# Mutating a minibinder against a phage gp6-like head-tail connector protein

Target, phage gp6-like head-tail connector protein: MELYVTLEEVKKSIPGYVDYGKDDDRLTRLIKAAQSNLEKRLQRPLSDDGCLSDEGKLDEALRTAIIVKVATLYDTTSEISYARPYNTGIVEDLITPFIKFRGGSEV

Starting binder: SHPRLRRAAAGFSPDAQRELMRLANDFQDASSKLYDAEDQVAKDGSDKSKKEAEKQYKNWEKAEDAVVNLILNNQ

Folding the sequences together gives this model.
Amino acid sequence: MELYVTLEEVKKSIPGYVDYGKDDDRLTRLIKAAQSNLEKRLQRPLSDDGCLSDEGKLDEALRTAIIVKVATLYDTTSEISYARPYNTGIVEDLITPFIKFRGGSEV
Amino acid sequence: SHPRLRRAAAGFSPDAQRELMRLANDFQDASSKLYDAEDQVAKDGSDKSKKEAEKQYKNWEKAEDAVVNLILNNQ
Repeated sequence: MELYVTLEEVKKSIPGYVDYGKDDDRLTRLIKAAQSNLEKRLQRPLSDDGCLSDEGKLDEALRTAIIVKVATLYDTTSEISYARPYNTGIVEDLITPFIKFRGGSEV
Repeated sequence: SHPRLRRAAAGFSPDAQRELMRLANDFQDASSKLYDAEDQVAKDGSDKSKKEAEKQYKNWEKAEDAVVNLILNNQ
């Protein structure tokens, strides 16, 4: 599958993203999923002339839609992957006052 | 739990929300198993622990893909 957005473009779209070099395969999978879903939504391949600019590149609105979809998927799936069990023992009670929060998020 | 996920799914049908939460719990479990397997590789570096980590990585990818596809199919 041809990718119409780059990893760098996607990474720039994720607020507070720090690139430790560990997400490239994962983000590539998310790009492919977002593009496949967008093609299903449009009922046409992204390679159709109607999806392309005069220069033969994917329309900027469609590229933006892919980038936004991927950033949202990354954010929500990262929340799940890094979540800790809520029902924790006394250790969690001891560390809770020291957890740094940013609008209810951590890690 | 998972407030960002719940926000993303707020417009889904009740059935889709229930399935999403089931898939999210499976992905959280797969993530814990992957982290444990990677920790074991760091401790002993054996071929057995490396094979287990590879198995858990594939399970983790499948579990993430299931969550992703359910979200995308219900937007």

All structures and mutation effects came from comparing computed models, and none was measured.

## Step 1: E61H

Binder Glu61, in helix 3, packed against target Arg29 and formed a salt bridge with it. Changing it to histidine was predicted to be deleterious, so the starting sequence remained the working design. His61 still packed and hydrogen-bonded there, but binder Ser31 and Tyr35 each lost a hydrogen bond to target Ser81. The cost may have come partly from these more distant changes.

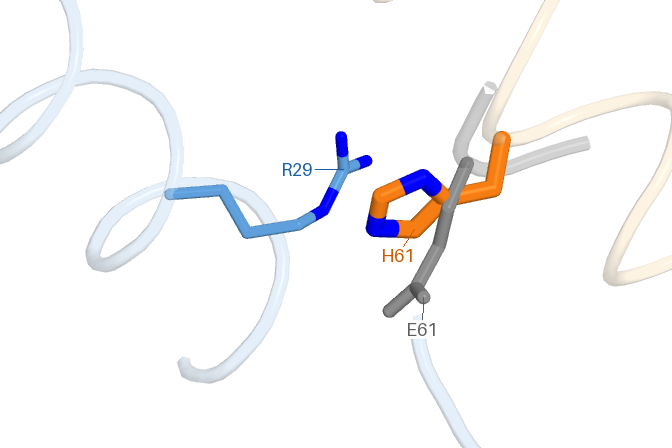
E61H beside target Arg29, with the old side chain gray, the new one orange and target residues blue. These views use one predicted model apiece and draw its polar contacts as dashes; the text goes by what most predictions agree on, which may be fewer bonds.

## Step 2: L72Y

Near the end of helix 3, binder Leu72 lay against target Ala33, Asn37 and Leu73, with a backbone hydrogen bond to Asn37. Tyrosine was strongly disfavored by the calculation and was dropped. The variant could not be placed reliably on the target. A large, polar-tipped ring probably did not fit where leucine had nestled.

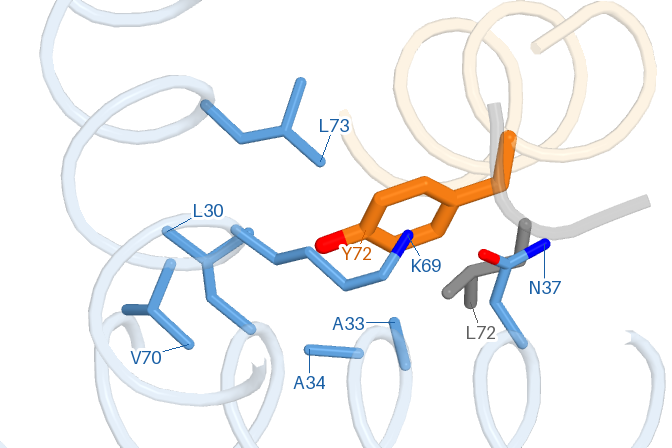
L72Y with target Leu30, Ala33, Asn37 and Leu73.

## Step 3: A24M

Binder Ala24, in helix 2, rested on target Ile80. The methionine variant was expected to be a weaker binder and was set aside. Met24 still reached Ile80, but the binder moved, its His2 left Ile80 for target Glu79, and its Tyr35 lost contacts with target Ser81 and Tyr82. The longer side chain may have wedged a close fit apart.

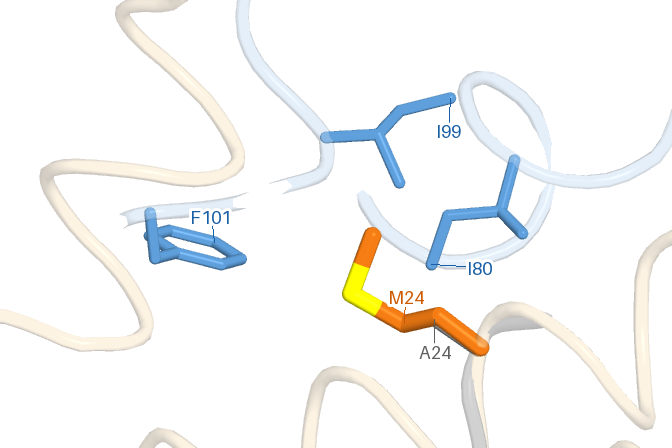
A24M near target Ile80, Ile99 and Phe101, with the old binder overlaid on the new pose.

## Step 4: E61I

Binder Glu61, the salt-bridge partner of target Arg29, was changed to isoleucine. The mutation was predicted to be neutral and was not adopted. Ile61 kept the packing on Arg29 without any charge, so this salt bridge seemed dispensable. Binder Ser31 again lost its hydrogen bond to target Ser81, so neither loss alone explained the histidine result.

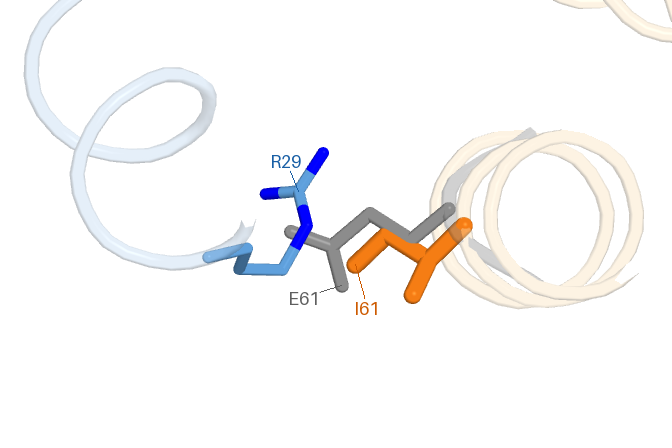
E61I next to target Arg29.

## Step 5: R4K

In helix 1, binder Arg4 packed on target Asp75 and Glu79, with a salt bridge to the first and a backbone hydrogen bond to the second. Lysine was predicted to stabilize the complex and entered the working design. Lys4 preserved all these interactions, while binder Leu5 gained packing on target Thr76 and binder Gln28 on target Ala83. The slimmer cation perhaps let helix 1 settle more snugly against this acidic patch.

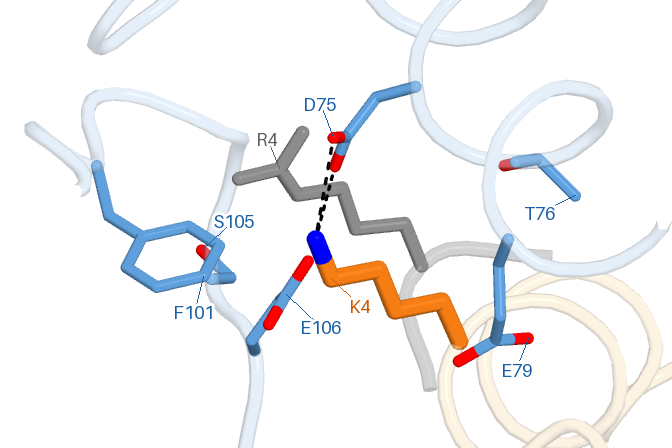
R4K with target Asp75, Thr76 and Glu79.

## Step 6: H2F/M21A

Binder His2, in the N-terminal loop, touched target Ile80, while binder Met21 in helix 2 had no consistent partner. The double mutant was expected to be a stronger binder, and both mutations were carried forward. Phe2 spread over target Glu79, Ile80 and Ala83, and Ala21 met target Val107. Added nonpolar contact or reduced bulk could have helped, but the two effects were not separated.

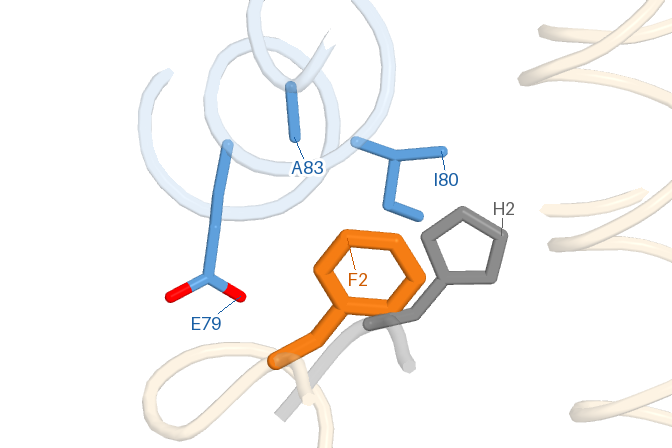
H2F against target Glu79, Ile80 and Ala83.

## Step 7: K4R

Binder Lys4, lying against target Asp75 and Glu79, was returned to arginine. The calculation disfavored the reversal, and lysine stayed. Arg4 held the salt bridge but no longer packed on Asp75. The binder shifted, losing the contact of its Leu5 with target Thr76 and the hydrogen bond of its Ser31 to target Ser81. Charge being equal, side-chain shape was the likely difference.

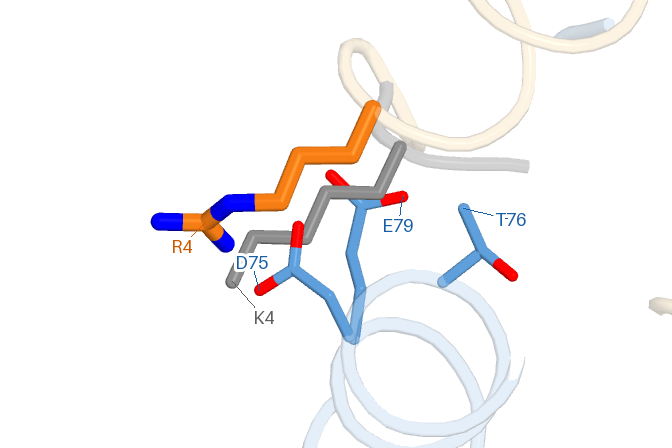
K4R near target Asp75, Thr76 and Glu79.

## Step 8: W60Q

Binder Trp60, in helix 3, packed against target Arg26 and hydrogen-bonded to target Ser81. Glutamine was predicted to destabilize the complex and was rejected. Gln60 only grazed Ser81, and binder Ser31 also lost its hydrogen bond there. The broad indole ring probably gave the arginine a surface that a small amide could not supply.

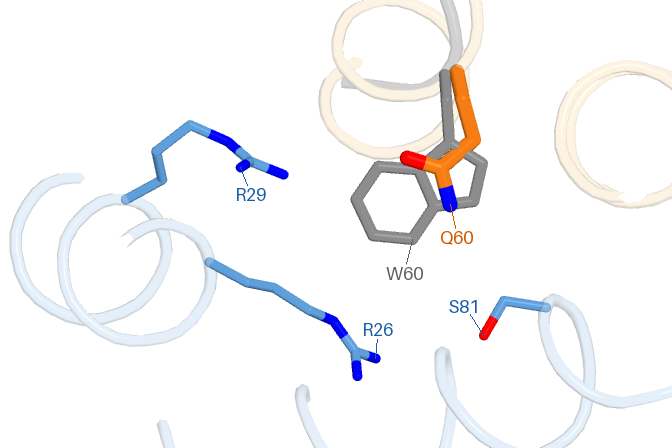
W60Q with target Arg26, Arg29 and Ser81.

## Step 9: F2N

Binder Phe2 covered target Glu79, Ile80 and Ala83. Asparagine made no appreciable predicted difference, and the working design kept phenylalanine. The pose moved, leaving Asn2 in faint contact with Glu79 and Ile80. The ring therefore seemed inessential, which cautioned against crediting it alone for the gain in step 6.

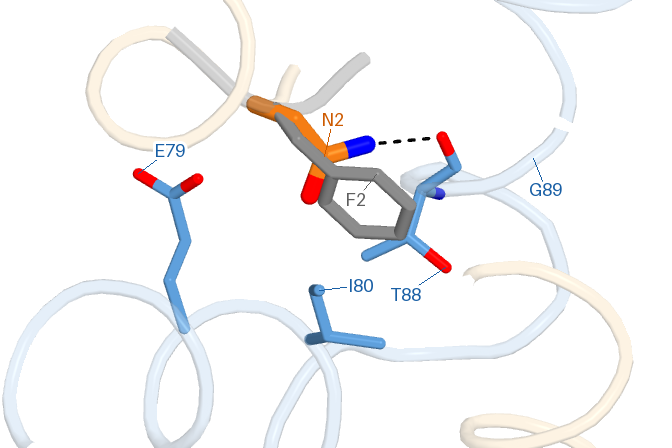
F2N near target Glu79 and Ile80, with the old binder superimposed on the new pose.

## Step 10: Q28A

In the working design, Gln28 of helix 2 hydrogen-bonded to the backbone of target Ala83 and packed on target Pro85. Truncation to alanine was predicted to be beneficial and was retained. Ala28 merely brushed target Ile80, but the binder repositioned, its Phe2 moving from Ile80 to target Ile90 and its Pro3 easing off target Glu79. Removing the long polar side chain may have allowed a better overall fit that outweighed the lost hydrogen bond.

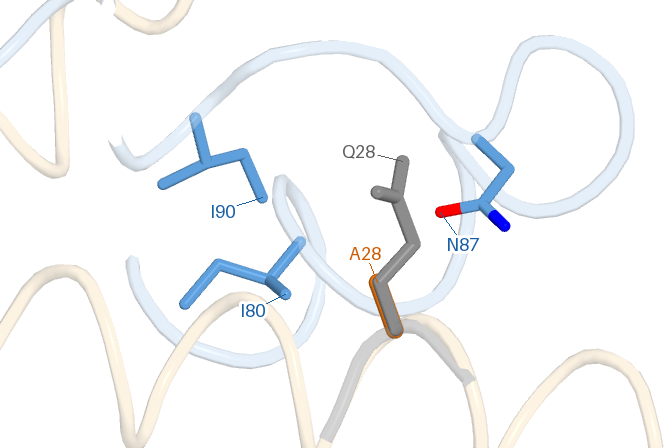
Q28A with target Ile80, Asn87 and Ile90, the old binder overlaid on the new pose.

## Step 11: N25S

Binder Asn25, in helix 2, made only glancing contact with target Thr88, Ile90 and Val91. Serine left the predicted stability about the same and was not taken up. Ser25 was similarly loose against target Asn87 and Ile90, suggesting that neither small polar residue contributed much.

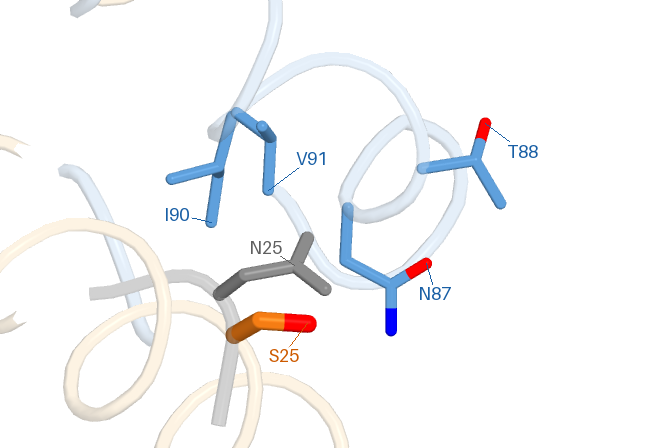
N25S near target Asn87, Thr88, Ile90 and Val91.

## Step 12: S32D/Y35R

Both binder positions in helix 2 faced target Arg84, Ser32 touching it lightly and Tyr35 packing on it. Together the mutations were predicted to be deleterious, and neither was kept. Asp32 formed salt bridges with target Arg84 and Arg102, and Arg35 packed on Arg84 and target Tyr86. However, the binder shifted and its Phe2 returned from target Ile90 to Ile80. The new charge pairs may have drawn it into a poorer position.

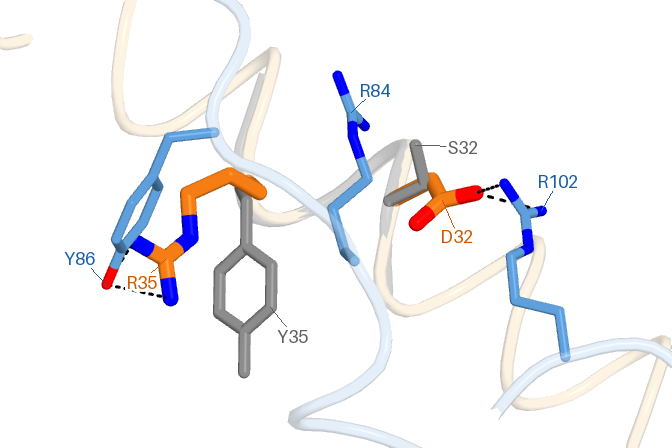
S32D/Y35R with target Arg84, Tyr86 and Arg102, the old binder superimposed on the new pose.

## Step 13: R6H

Binder Arg6, in helix 1, scarcely reached target Leu94. The calculation was indifferent to histidine, so arginine remained. The pose shifted and His6 had no lasting target contact, consistent with a position on the margin of the interface.

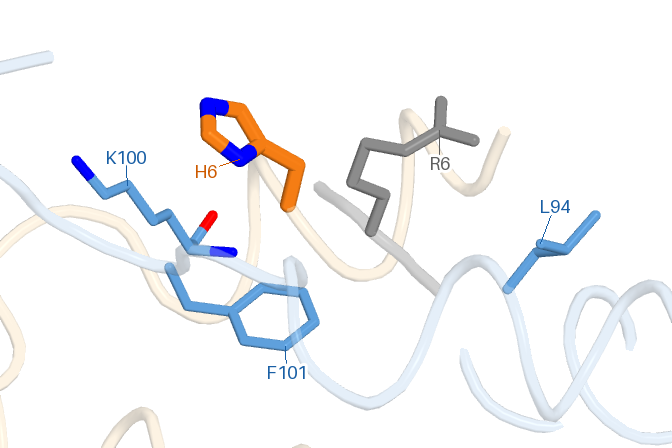
R6H near target Leu94, Lys100 and Phe101.

## Step 14: S32A/Y35R

Binder Ser32 and Tyr35, both beside target Arg84, were changed to alanine and arginine. This pair was predicted to be neutral and was not adopted. Ala32 had no regular partner, and Arg35 hydrogen-bonded to the backbone of target Ser81. Since Arg35 was tolerated here, the penalty in step 12 pointed to Asp32, at least in that combination.

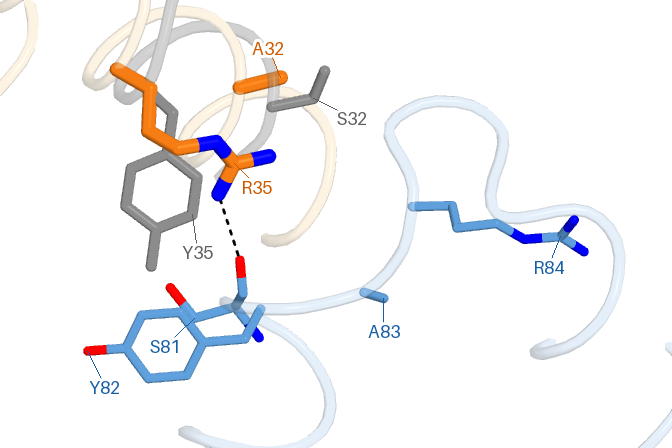
S32A/Y35R with target Ser81, Tyr82, Ala83 and Arg84.

## Step 15: L20S/S31E

In helix 2, binder Leu20 grazed target Leu94, while binder Ser31 packed on target Ser81 and hydrogen-bonded to it. The variant was expected to be a much weaker binder and was discarded. Ser20 had no persistent contact, and Glu31 kept both interactions with Ser81. Yet the pose changed, separating binder Leu5 from target Ile80 and binder Phe2 from target Ile90. Glutamate may have crowded the site, or losing leucine may have loosened the binder's own core.

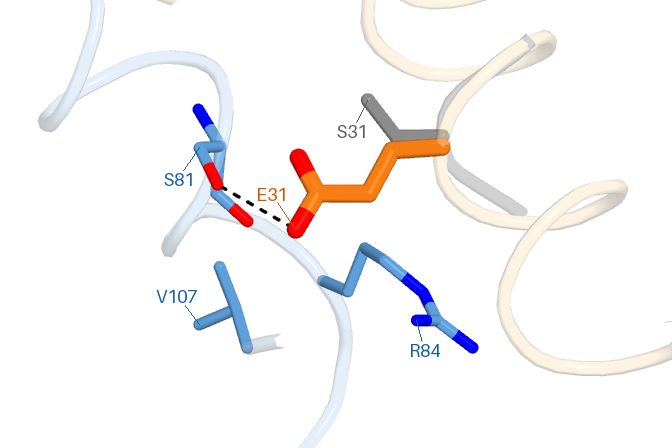
S31E near target Ser81, Arg84 and Val107, with the old binder overlaid on the new pose.

## Step 16: E64R

Binder Glu64, in helix 3, formed salt bridges with target Arg26 and Arg29, hydrogen-bonded to target Thr77, and packed on Arg26 and Thr77. Arginine was predicted to destabilize the complex severely, so glutamate stayed. No dependable binding mode emerged. Placing a positive charge between two arginines probably turned attraction into repulsion.

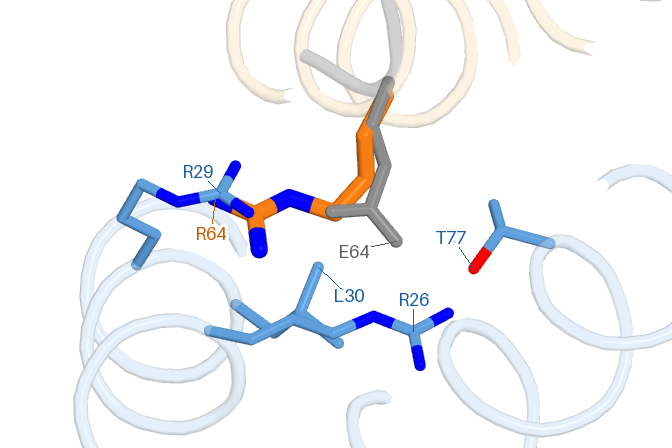
E64R with target Arg26, Arg29, Leu30 and Thr77, the variant superimposed on the earlier design's pose.

## Step 17: S31D

Binder Ser31, the hydrogen-bond partner of target Ser81, was changed on its own to aspartate. The calculation strongly disfavored this mutation, and it was dropped. Asp31 retained the Ser81 contacts and added packing, a backbone hydrogen bond and a salt bridge with target Arg84. As in step 15, though, the binder moved, its Leu5 leaving target Ile80 and its Phe2 leaving target Ile90. An acid here seemed to disturb nonpolar packing elsewhere.

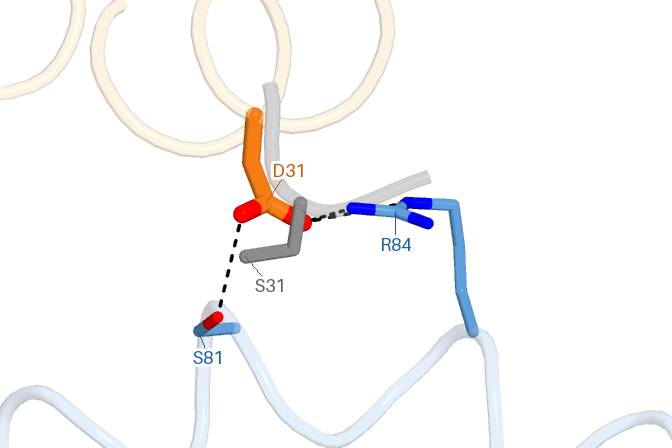
S31D with target Ser81 and Arg84.

## Step 18: D65Q

Binder Asp65, in helix 3, made a salt bridge with target Arg29. Glutamine was predicted to be deleterious and was not retained. Gln65 only skimmed Arg29 and target Ala33. The missing charge pair was the likely cause, suggesting that it mattered more than the one at binder position 61.

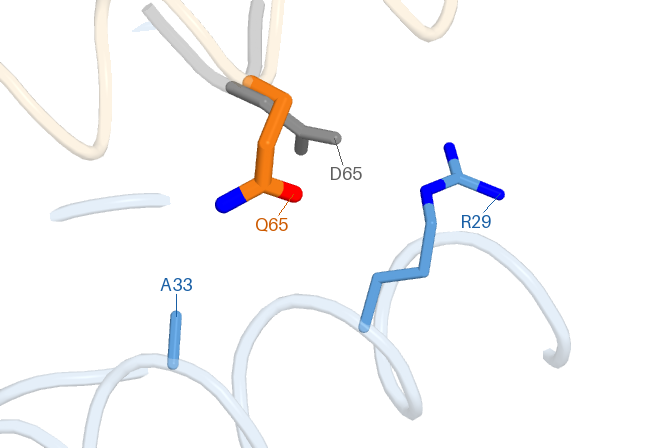
D65Q beside target Arg29 and Ala33.

## Step 19: P3V

Binder Pro3, at the start of helix 1, was in marginal contact with target Glu79. With valine, binding was expected to be about as strong as before, and proline remained. Val3 made a backbone hydrogen bond to Glu79, plausibly through the amide hydrogen that proline lacks, but this brought no evident gain.

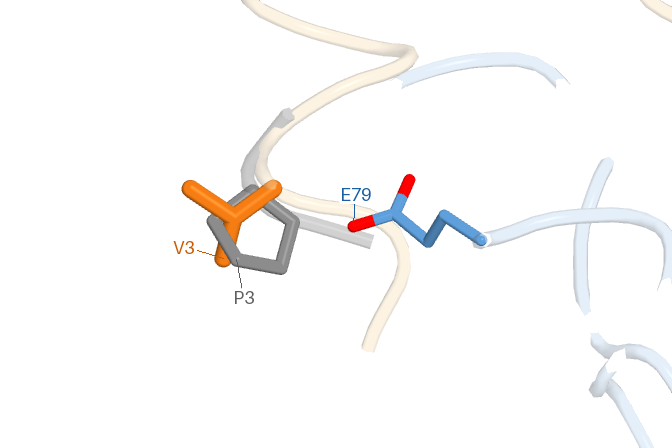
P3V next to target Glu79.

## The final design

The best design carried H2F/R4K/M21A/Q28A. It was expected to be a much stronger binder than the starting sequence, and its interface was modelled with confidence.

Final binder: SFPKLRRAAAGFSPDAQRELARLANDFADASSKLYDAEDQVAKDGSDKSKKEAEKQYKNWEKAEDAVVNLILNNQ

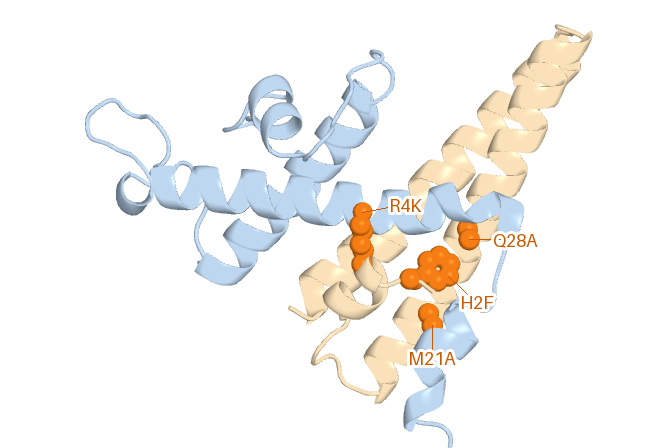
The final complex, with the target pale blue, the binder pale orange and side chains that differ from the start as orange spheres.

## What the predictions favored

On helix 3, the predictions favored acids at binder positions 64 and 65 facing target Arg26 and Arg29, a broad tryptophan at 60 against Arg26, and leucine at 72 against target Ala33, Asn37 and Leu73. Binder Val68 and Ile71 extended that nonpolar patch but were not varied. Position 61 tolerated isoleucine, though not histidine.

On helix 1, lysine was preferred to arginine at binder position 4, beside target Asp75 and Glu79, with binder Leu5 packed on target Thr76 and Ile80. Helix 2 fared best with small residues: alanine at 24 and 28, near target Ile90 and Ile80, and serine at 31 against target Ser81. They flanked binder Phe27, which lay on target Thr77, Ile80 and Ser81 and was not varied. Binder positions 2, 3, 6 and 25 accepted the alternatives tried.

The predictions argued against extra bulk at binder positions 24 and 72, a positive charge at 64, and acids at 31 or, alongside Arg35, at 32. New salt bridges to target Arg84 came with a displaced binder and weaker predicted binding, so the calculation appeared to favor a close overall fit over added polar contacts.